Researcher: The target is a homocysteine S-methyltransferase family protein from Myxococcota, possibly just one domain of it: MSFAELQHRLTSGRPLVLDADTGACFRSRGRALSRAGALGKLLRENPDAIVEHYLAEVNSRVDVLCALTSDTTPRALAEVGMEHRAAMLTGLSVDLALDVARAADRAVGVAGVLGSDMVSAMRSDRLVAELEEHAERLAVAGCELFLARALGSHFELMAAVRAGTTRGLPVWAVLEATADGQLVTGDSIERSVTELREAGVSVVLFEISGVDHAERILESAREVAPATKDSVYGVLVAGGVTSVRGFPDDDTRPGEWAHGASRLDAAGARVIGGGAGTTESHTAALAHALGALHPSIPVPAPI

The starting design is an 80-residue minibinder: MSYTEEEIKEKLKKKFRYKSFPLINKKGQEKIVYFKIGRGNKLSDDELAKKILKYLEEIQKKFDDSDDDDAAEDEIIEIN

Folding the sequences together gives this model.
């Protein structure tokens, strides 16, 4: 069972569920991963902790599982003295994700993550080369799609997107947005979406702070760049503020969040996931709420 | 440091297919050996632990005897 079995849902039926905020998930289990490369070091030293994470997301009913590969680049691993282990750790992370996904009783797609949350001091040409090498490693390891996400760097985002599309796999791209519906880069939504579509991106995900904000940015985006059969919209919606223990305990609970987030398909979201501060509890509540809104229908054969 | 069959069997009780074993050589260099247990594995936990122990003993000997810096590279070994 693979991602190919899920692709028809990008244009019809129940929206696909993407996994939650990895940092928040690990914090909820008592693991503060406070520096670049920390997940890569954990993967090397305790792969069972990584498998536990992948199992938690699959058990929460994600449709697409992100392999933990943003921290397995040479740049990220250099922060923990392990840059020479990038190829091995990238392969291991993907292989563990595939093992968990393939053991599920349903189709679960495995995405390779391209781009990072690091502020880069690396020269442009070296960054492009690293992303191209990383995309090749992810494709060889068996990732079925790429998720391109770069912290505040339009250049890195486009380099990640191009690296992914060169491999011939589907590429989903994340645009970070402010609460008032502006892109963090300051670029217009129309121009950014057009550029991503011209590069071959099949899902444009807005990462944004709340359900109401997500609804408004989706409406704005659809007005200036309507979805097509080849390019649809999704959202990553922030949860509540994470407590000292790593769990939301104040304004937004997983059920209330999921009630709002599950209805974003009416605004055009075909992929829905948790953004900052979300955990497997948010994912599980979202999958449950989407199941209630979209009762089971036989999955049609691929067109 | 040498592993025992009982230590290996304890790791095998977890259902995850990868089992990791840190090794340290006589020079103090460290590497990690990962065993990937194939889905078609028909060996019992007792038989599997014995097989893994033999691999670890052979790898440890080579790791202790080698002057090659590449000997400290991590390894993944699949058992079917």
């Amino acid at each position: 069972m693979s991602f190919a079995e899920l692709q028809h849902r990008l244009t019809s039926g129940r929206p696909l569920v993407l996994d939650a905020d990895t940092g928040a998930c690990f914090r909820s289990r008592g693991r503060a991963l406070s520096r670049a490369g920390a997940l890569g070091k954990l993967l090397r030293e305790n792969p069972d902790a990584i498998v536990e994470h992948y199992l938690a997301e699959v058990n929460s009913r994600v449709d697409v599982l992100c392999a933990l590969t943003s921290d397995t680049t040479p740049r990220a691993l250099a922060e923990v003295g392990m840059e020479h282990r990038a190829a091995m750790l990238t392969g291991l992370s993907v292989d563990l994700a595939l093992d968990v996904a393939r053991a599920a009783d349903r189709a679960v797609g495995v995405a390779g993550v391209l781009g990072s949350d690091m502020v880069s001091a690396m020269r442009s040409d070296r960054l492009v080369a690293e992303l191209e090498e990383h995309a090749e490693r992810l494709a060889v390891a068996g990732c079925e799609l790429f998720l391109a996400r770069a912290l505040g760097s339009h250049f890195e985002l486009m380099a990640a997107v191009r690296a992914g599309t060169t491999r011939g796999l589907p590429v989903w791209a994340v645009l970070e947005a402010t609460a008032d519906g502006q892109l963090v880069t300051g670029d217009s939504i129309e121009r950014s979406v057009t550029e991503l579509r011209e590069a071959g991106v099949s899902v444009v995900l807005f990462e944004i702070s709340g359900v109401d904000h997500a609804e408004r940015i989706l409406e704005s985006a659809r007005e200036v760049a309507p979805a097509t059969k080849d390019s649809v919209y999704g959202v990553l919606v922030a949860g509540g503020v994470t407590s000292v223990r790593g769990f939301p305990d104040d304004d937004t609970r997983p059920g209330e969040w999921a009630h709002g987030a599950s209805r974003l398909d009416a605004a055009g979201a075909r992929v829905i996931g948790g953004g900052a501060g979300t955990t497997e509890s948010h994912t599980a509540a979202l999958a449950h709420a989407l199941g209630a809104l979209h009762p089971s229908i036989p999955v049609p054969a691929p067109i | 440091m040498s592993y025992t069959e009982e230590e290996i069997k304890e790791k095998l009780k977890k259902k995850f297919r990868y089992k990791s074993f840190p090794l340290i050589n006589k020079k103090g260099q460290e590497k990690i050996v990962y065993f990937k247990i194939g889905r078609g594995n028909k060996l019992s936990d007792d038989e599997l632990a014995k097989k893994i122990l033999k691999y670890l003993e052979e790898i440890q000997k080579k790791f202790d005897d080698s002057d090659d810096d590449d000997a400290a590279e991590d390894e993944i070994i699949e058992i079917n």

Where do they meet?

Modeller: On a mostly helical face of the target. Pro47, Val51, Leu55, Met88, Leu92 and Leu96 provide a nonpolar surface, with acidic Asp48, Asp95 and Asp99 and basic Arg44 and Arg85 around it. Every structure and outcome I describe is a computed prediction, untested by experiment.

Researcher: I only have budget for variants that improve binding. Does E30Q with Y34L qualify?

Modeller: It doesn't; predicted binding drops sharply. Both swaps are on the binder's second strand. Glu30 only grazes the target's Arg44, whereas Tyr34 hydrogen-bonds to that arginine's backbone and lies against Pro47, Met88 and Leu92. The variant has no reliable placement on the target. Leucine is shorter than tyrosine and lacks its hydroxyl, which makes it a suspect, but I can't separate the two swaps.

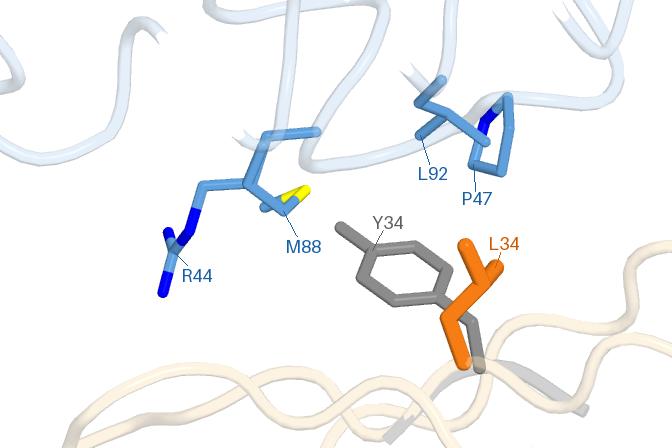
Y34L beside the target's Arg44, Pro47, Met88 and Leu92, with the old side chain gray, the new one orange and target residues blue. Dashes in these pictures mark polar contacts in a single prediction; the text follows the consensus of the predictions, so the two can differ.

Researcher: Before I put S20E on the order sheet, does it hurt binding?

Modeller: Yes, predicted binding suffers badly. Ser20, on the binder's first strand, rests against the target's Pro47, and with glutamate there the complex no longer takes a definite shape. A longer, charged side chain may not fit so close to the proline, and the target's nearby Glu45 could repel it.

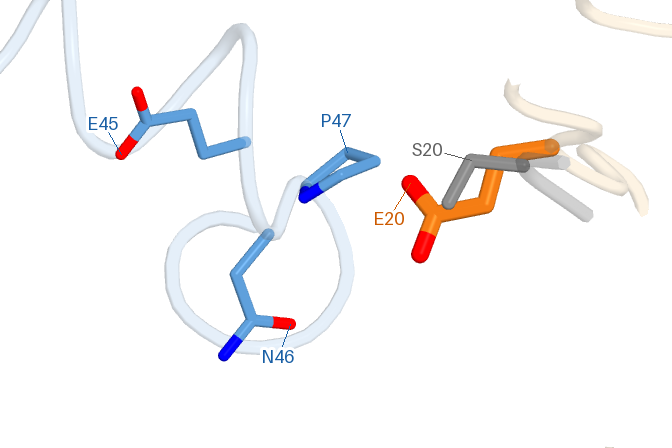
S20E with the target's Glu45, Asn46 and Pro47.

Researcher: Does K36H with D74Q improve binding?

Modeller: No, it is predicted to make binding much worse. Lys36, on the binder's second strand, forms a salt bridge with the target's Asp95. Asp74, in a binder loop, pairs with the target's Arg44 and Arg85 and touches Met88. Glutamine is neutral and histidine mostly so, which strips away complementary charge at both places. Either loss could be why no convincing bound arrangement emerges.

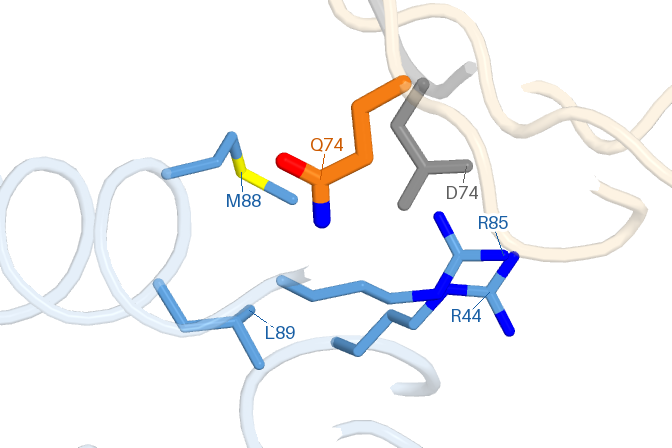
D74Q, with the variant laid onto the earlier design's pose, near the target's Arg44, Arg85, Met88 and Leu89.

Researcher: If you tried F16V with K26E, what would you anticipate?

Modeller: Essentially no change in predicted binding, so the starting design stays. The binder's Phe16, in the loop before the first strand, covers the target's Asp48, Val51 and Leu55. Valine keeps Asp48 and Val51 but falls short of Leu55. Binder position 26 has no lasting target contact with either charge. Unless the swaps offset each other, the large ring contributes little.

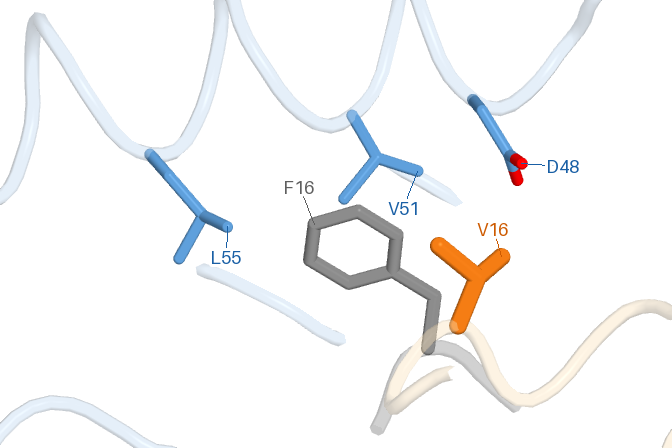
F16V with the target's Asp48, Val51 and Leu55.

Researcher: Would ordering R39Y give me a better binder than I have now?

Modeller: No, the prediction is for a roughly equivalent one. Arg39, in a binder loop, makes a salt bridge with the target's Asp99 and a hydrogen bond to its backbone. Tyrosine only brushes Asp99. Those bonds seem dispensable, perhaps because the binder's Arg17 also pairs with that aspartate. The swap isn't kept.

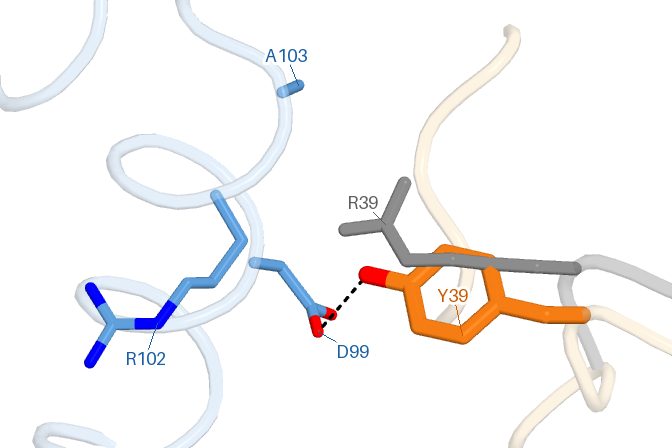
R39Y with the target's Asp99, Arg102 and Ala103.

Researcher: Does F16R qualify for my budget?

Modeller: It qualifies; predicted binding goes up, and this becomes the best design so far. Where phenylalanine simply lay against the target's Asp48, arginine forms a salt bridge with it. It still touches Val51, though it gives up Leu55. Since the valine variant lost Leu55 without apparent cost, the new charge pairing is the likely gain. Arginine suits this spot because it offers both a nonpolar stem and a positive tip.

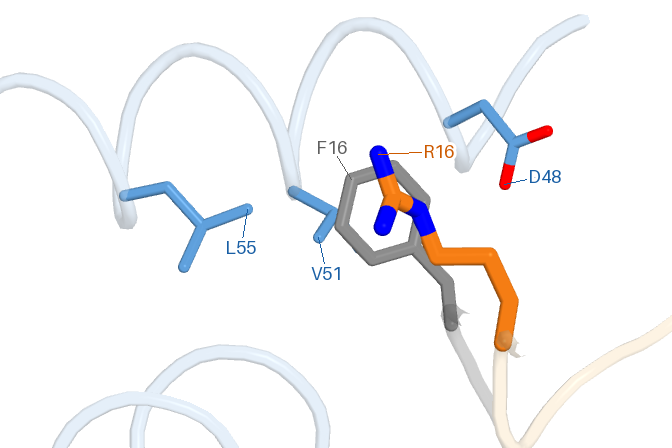
F16R with the target's Asp48, Val51 and Leu55.

Researcher: With Arg16 carried forward, would adding D74F hurt binding?

Modeller: Yes, severely, according to the prediction. The binder loses its well-defined position on the target. Phenylalanine might seem a good neighbor for the target's Met88, but it cannot replace Asp74's salt bridges to Arg44 and Arg85. With this swap alone, the result suggests that a bulky, uncharged ring is a poor match for that basic pair.

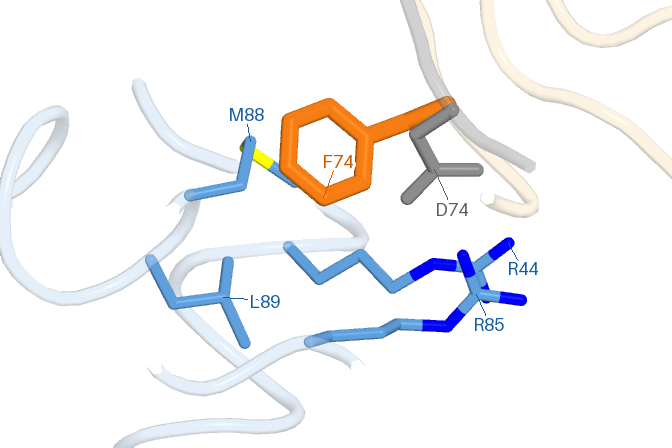
D74F, with the variant laid onto the earlier design's pose, near the target's Arg44, Arg85, Met88 and Leu89.

Researcher: Does R39W together with I76T improve binding?

Modeller: No, modelled binding is far worse, and the docking becomes uncertain. In the best design so far, Arg39 pairs with the target's Asp99 while sitting near its like-charged Arg102. Ile76, on the binder's third strand, leans on the target's Met88. Tyrosine was tolerated at 39, which casts some suspicion on the smaller, more polar threonine at 76. But tryptophan is bulkier than tyrosine, and neither swap appears alone.

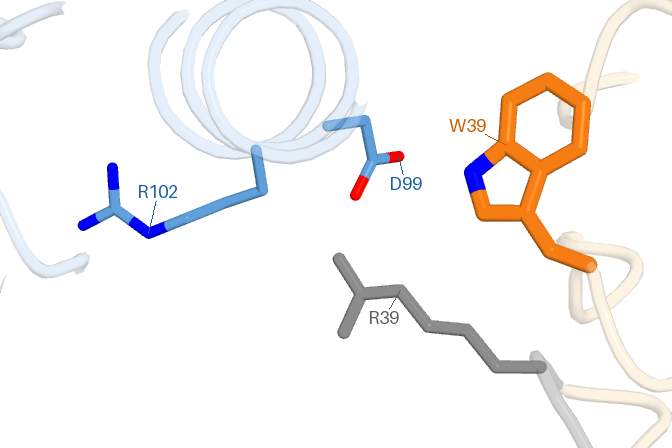
R39W with the target's Asp99 and Arg102.

Researcher: What would you anticipate from D74E?

Modeller: A decline in predicted binding. Glutamate keeps the salt bridges to the target's Arg44 and Arg85, still touches Met88, and also lies along Arg85. Elsewhere, the binder's Tyr18 picks up a contact with Asp99, while its Ile76 comes away from Met88. The extra methylene may shift the binder slightly, so length seems to matter here as well as charge.

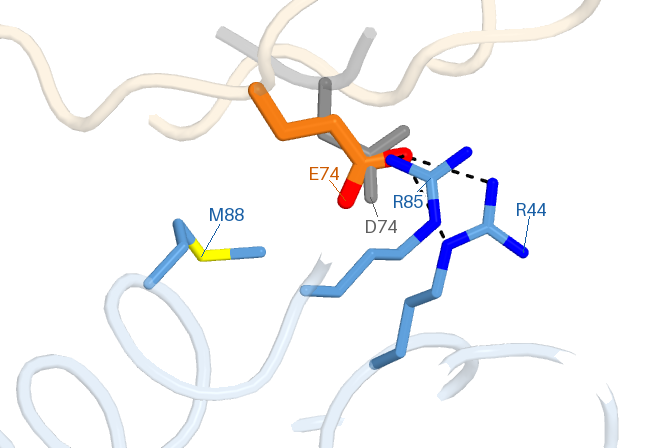
D74E with the target's Arg44, Arg85 and Met88.

Researcher: Would ordering Y18F with E73Q give me a better binder?

Modeller: No, it is expected to be a much worse one. Tyr18, on the binder's first strand, sits against the target's Leu92, Asp95 and Leu96 and hydrogen-bonds to Asp95. Phenylalanine keeps only the leucines. The salt bridges from the binder's Arg16 to Asp48 and Lys36 to Asp95 also disappear. Position 73, in a binder loop, has no persistent target contact before or after. The missing hydroxyl is the likelier cause, though E73Q can't be excluded.

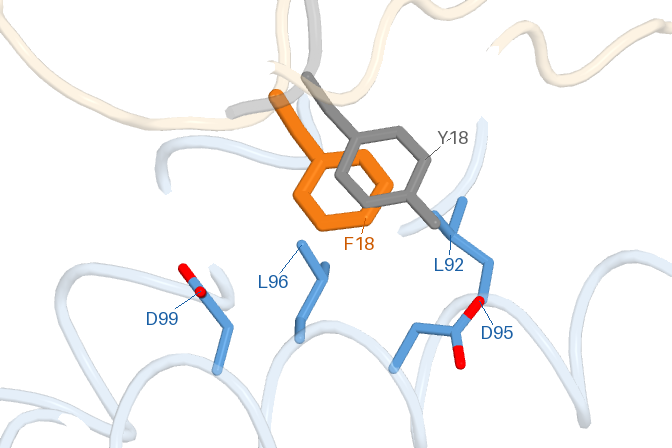
Y18F with the target's Leu92, Asp95, Leu96 and Asp99.

Researcher: Does E30G with D74E earn a place in the budget?

Modeller: It doesn't; computed binding falls steeply, with no dependable bound structure. The binder's Glu30 has only a glancing contact with the target's Arg44, while Asp74 bridges Arg44 and Arg85. D74E alone was milder and stayed docked, so E30G appears to add damage, at least in this combination. Glycine may loosen the second strand, or the lost negative charge may matter near Arg44.

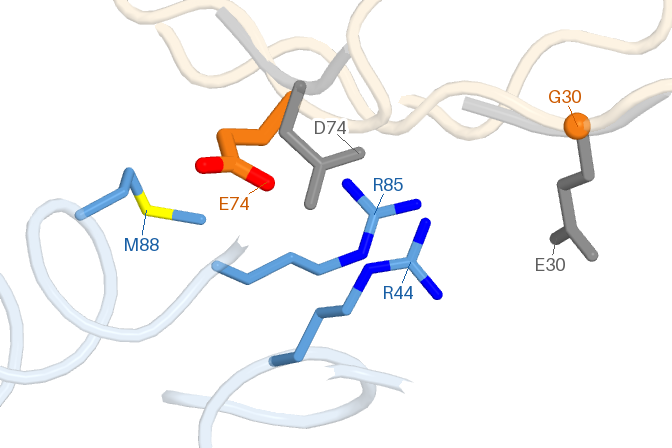
D74E and E30G, with the variant laid onto the earlier design's pose, and the target's Arg44, Arg85 and Met88.

Researcher: Before I order R17Y, does it hurt binding?

Modeller: Yes, predicted binding suffers. Arg17, in the binder loop just before the first strand, lies against the target's Asp99 and forms a salt bridge with it. Tyrosine trades that bridge for contact with Val51 and Val100, while still touching Asp99. The binder's Arg16 loses its own contact with Val51, so the ring may be crowding its neighbor.

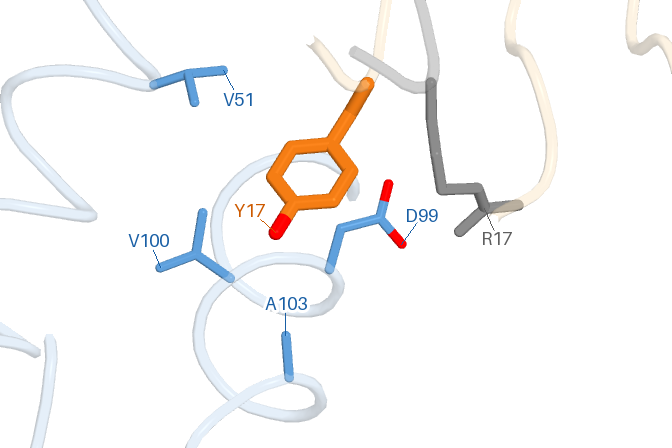
R17Y with the target's Val51, Asp99, Val100 and Ala103.

Researcher: Does Y34F improve binding?

Modeller: No, it makes predicted binding worse. The binder's ring still meets the target's Pro47, Met88 and Leu92 and lies against Arg44, but the hydrogen bond to Arg44's backbone is gone. The binder's Arg39 gains a hydrogen bond to Asp99's backbone, apparently too little to compensate. As only the hydroxyl is removed, this is good evidence that it helps.

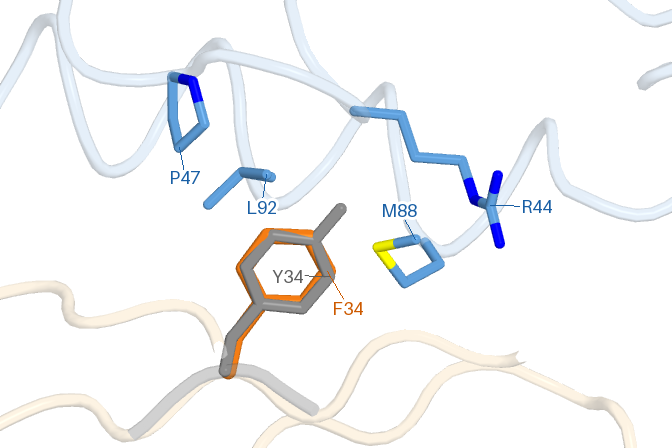
Y34F with the target's Arg44, Pro47, Met88 and Leu92.

Researcher: If you tried R17L with K19L, what would you anticipate?

Modeller: A large predicted improvement, making this the best design so far. The binder's Leu17 gives up the salt bridge with the target's Asp99 and nestles against Asp95 and Asp99. Position 19, on the first strand, has no steady partner on the target as lysine or leucine, and the binder's Tyr34 loses contact with Pro47. These contacts don't readily explain the gain. Leucine might fit at 17 without the crowding suspected for tyrosine, or Leu19 might stabilize the strand. The credit belongs to the pair.

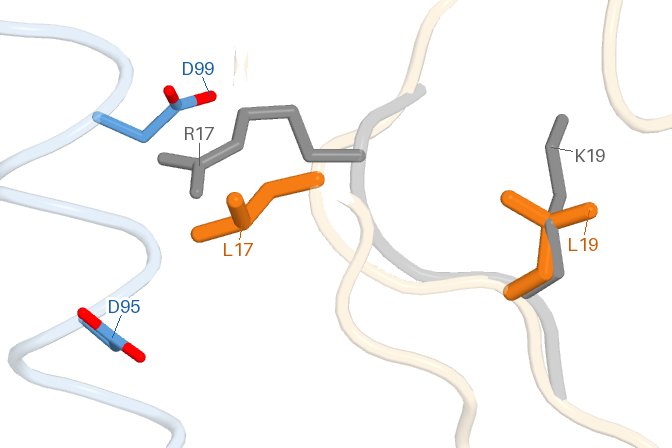
R17L and K19L, with the target's Asp95 and Asp99.

Researcher: Keeping both leucines and Arg16, would ordering E57K give me a better binder?

Modeller: No, about the same in the predictions, so Glu57 stays. It sits on the binder's second helix, and neither side chain engages the target. Reversing this charge seems to matter little.

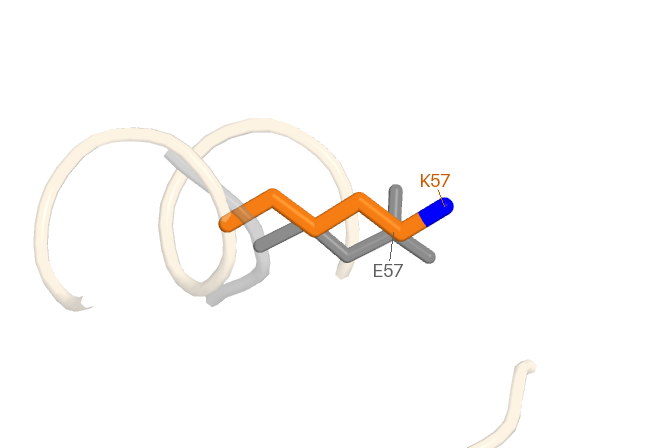
E57K, with no target residue close enough to be drawn.

Researcher: And does E10K qualify for the budget?

Modeller: It qualifies; predicted binding rises, and the swap is kept. Position 10 is on the binder's first helix, and neither glutamate nor lysine holds a contact with the target, so direct contacts offer no explanation. It might improve longer-range attraction to the acidic residues around the target's Asp48. Given E57K, extra positive charge doesn't help everywhere.

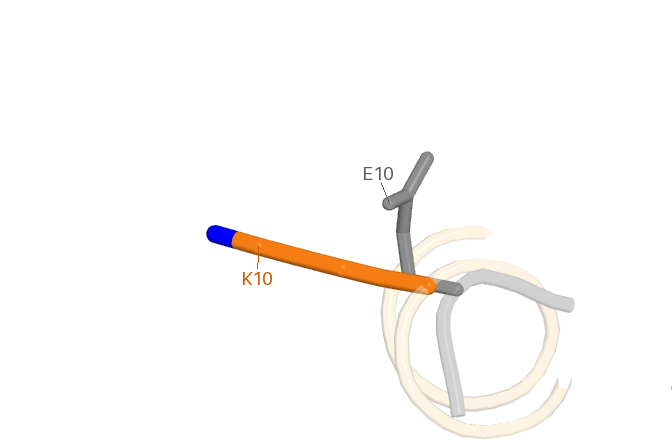
E10K, with no target residue near enough to be drawn.

Researcher: Which design is best overall?

Modeller: The one carrying E10K, F16R, R17L and K19L. It is predicted to bind far better than the start, with a confidently modelled interface. Its sequence is: MSYTEEEIKKKLKKKRLYLSFPLINKKGQEKIVYFKIGRGNKLSDDELAKKILKYLEEIQKKFDDSDDDDAAEDEIIEIN

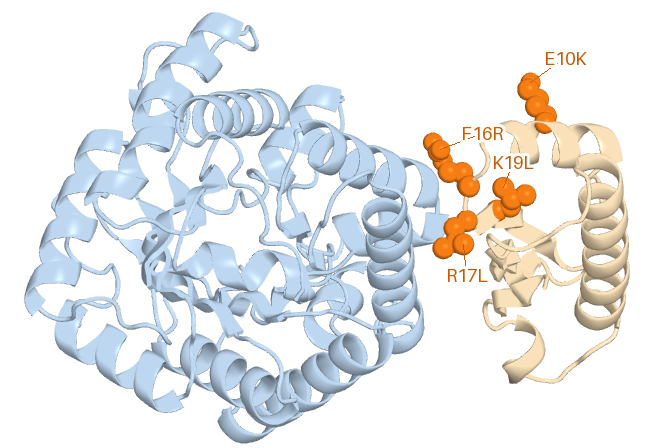
The whole final complex, with the target pale blue, the binder pale orange and the side chains that differ from the start as orange spheres.

Researcher: So what does this target want from a binder?

Modeller: The predictions favor tyrosines at binder positions 18 and 34, with rings covering the target's nonpolar patch around Met88, Leu92 and Leu96, and hydroxyls bonding to Asp95 and the Arg44 backbone. The evidence is cleanest for Tyr34. They also favor a small residue at 20 against Pro47, and specifically aspartate at 74 for Arg44 and Arg85.

The favored design meets the target's Asp48 with Lys14 and Arg16, Asp95 with Lys36, and Asp99 with Arg39, although that last pairing looks replaceable. Its Ile32 and Ile76 lie against the target's Arg44 and Met88, but their individual value is unknown. Leucines at 17 and 19 are favored together, as is lysine at 10.

The predictions argue against removing the tyrosine hydroxyls, putting glutamate at 20 or tyrosine at 17, and lengthening or neutralizing Asp74.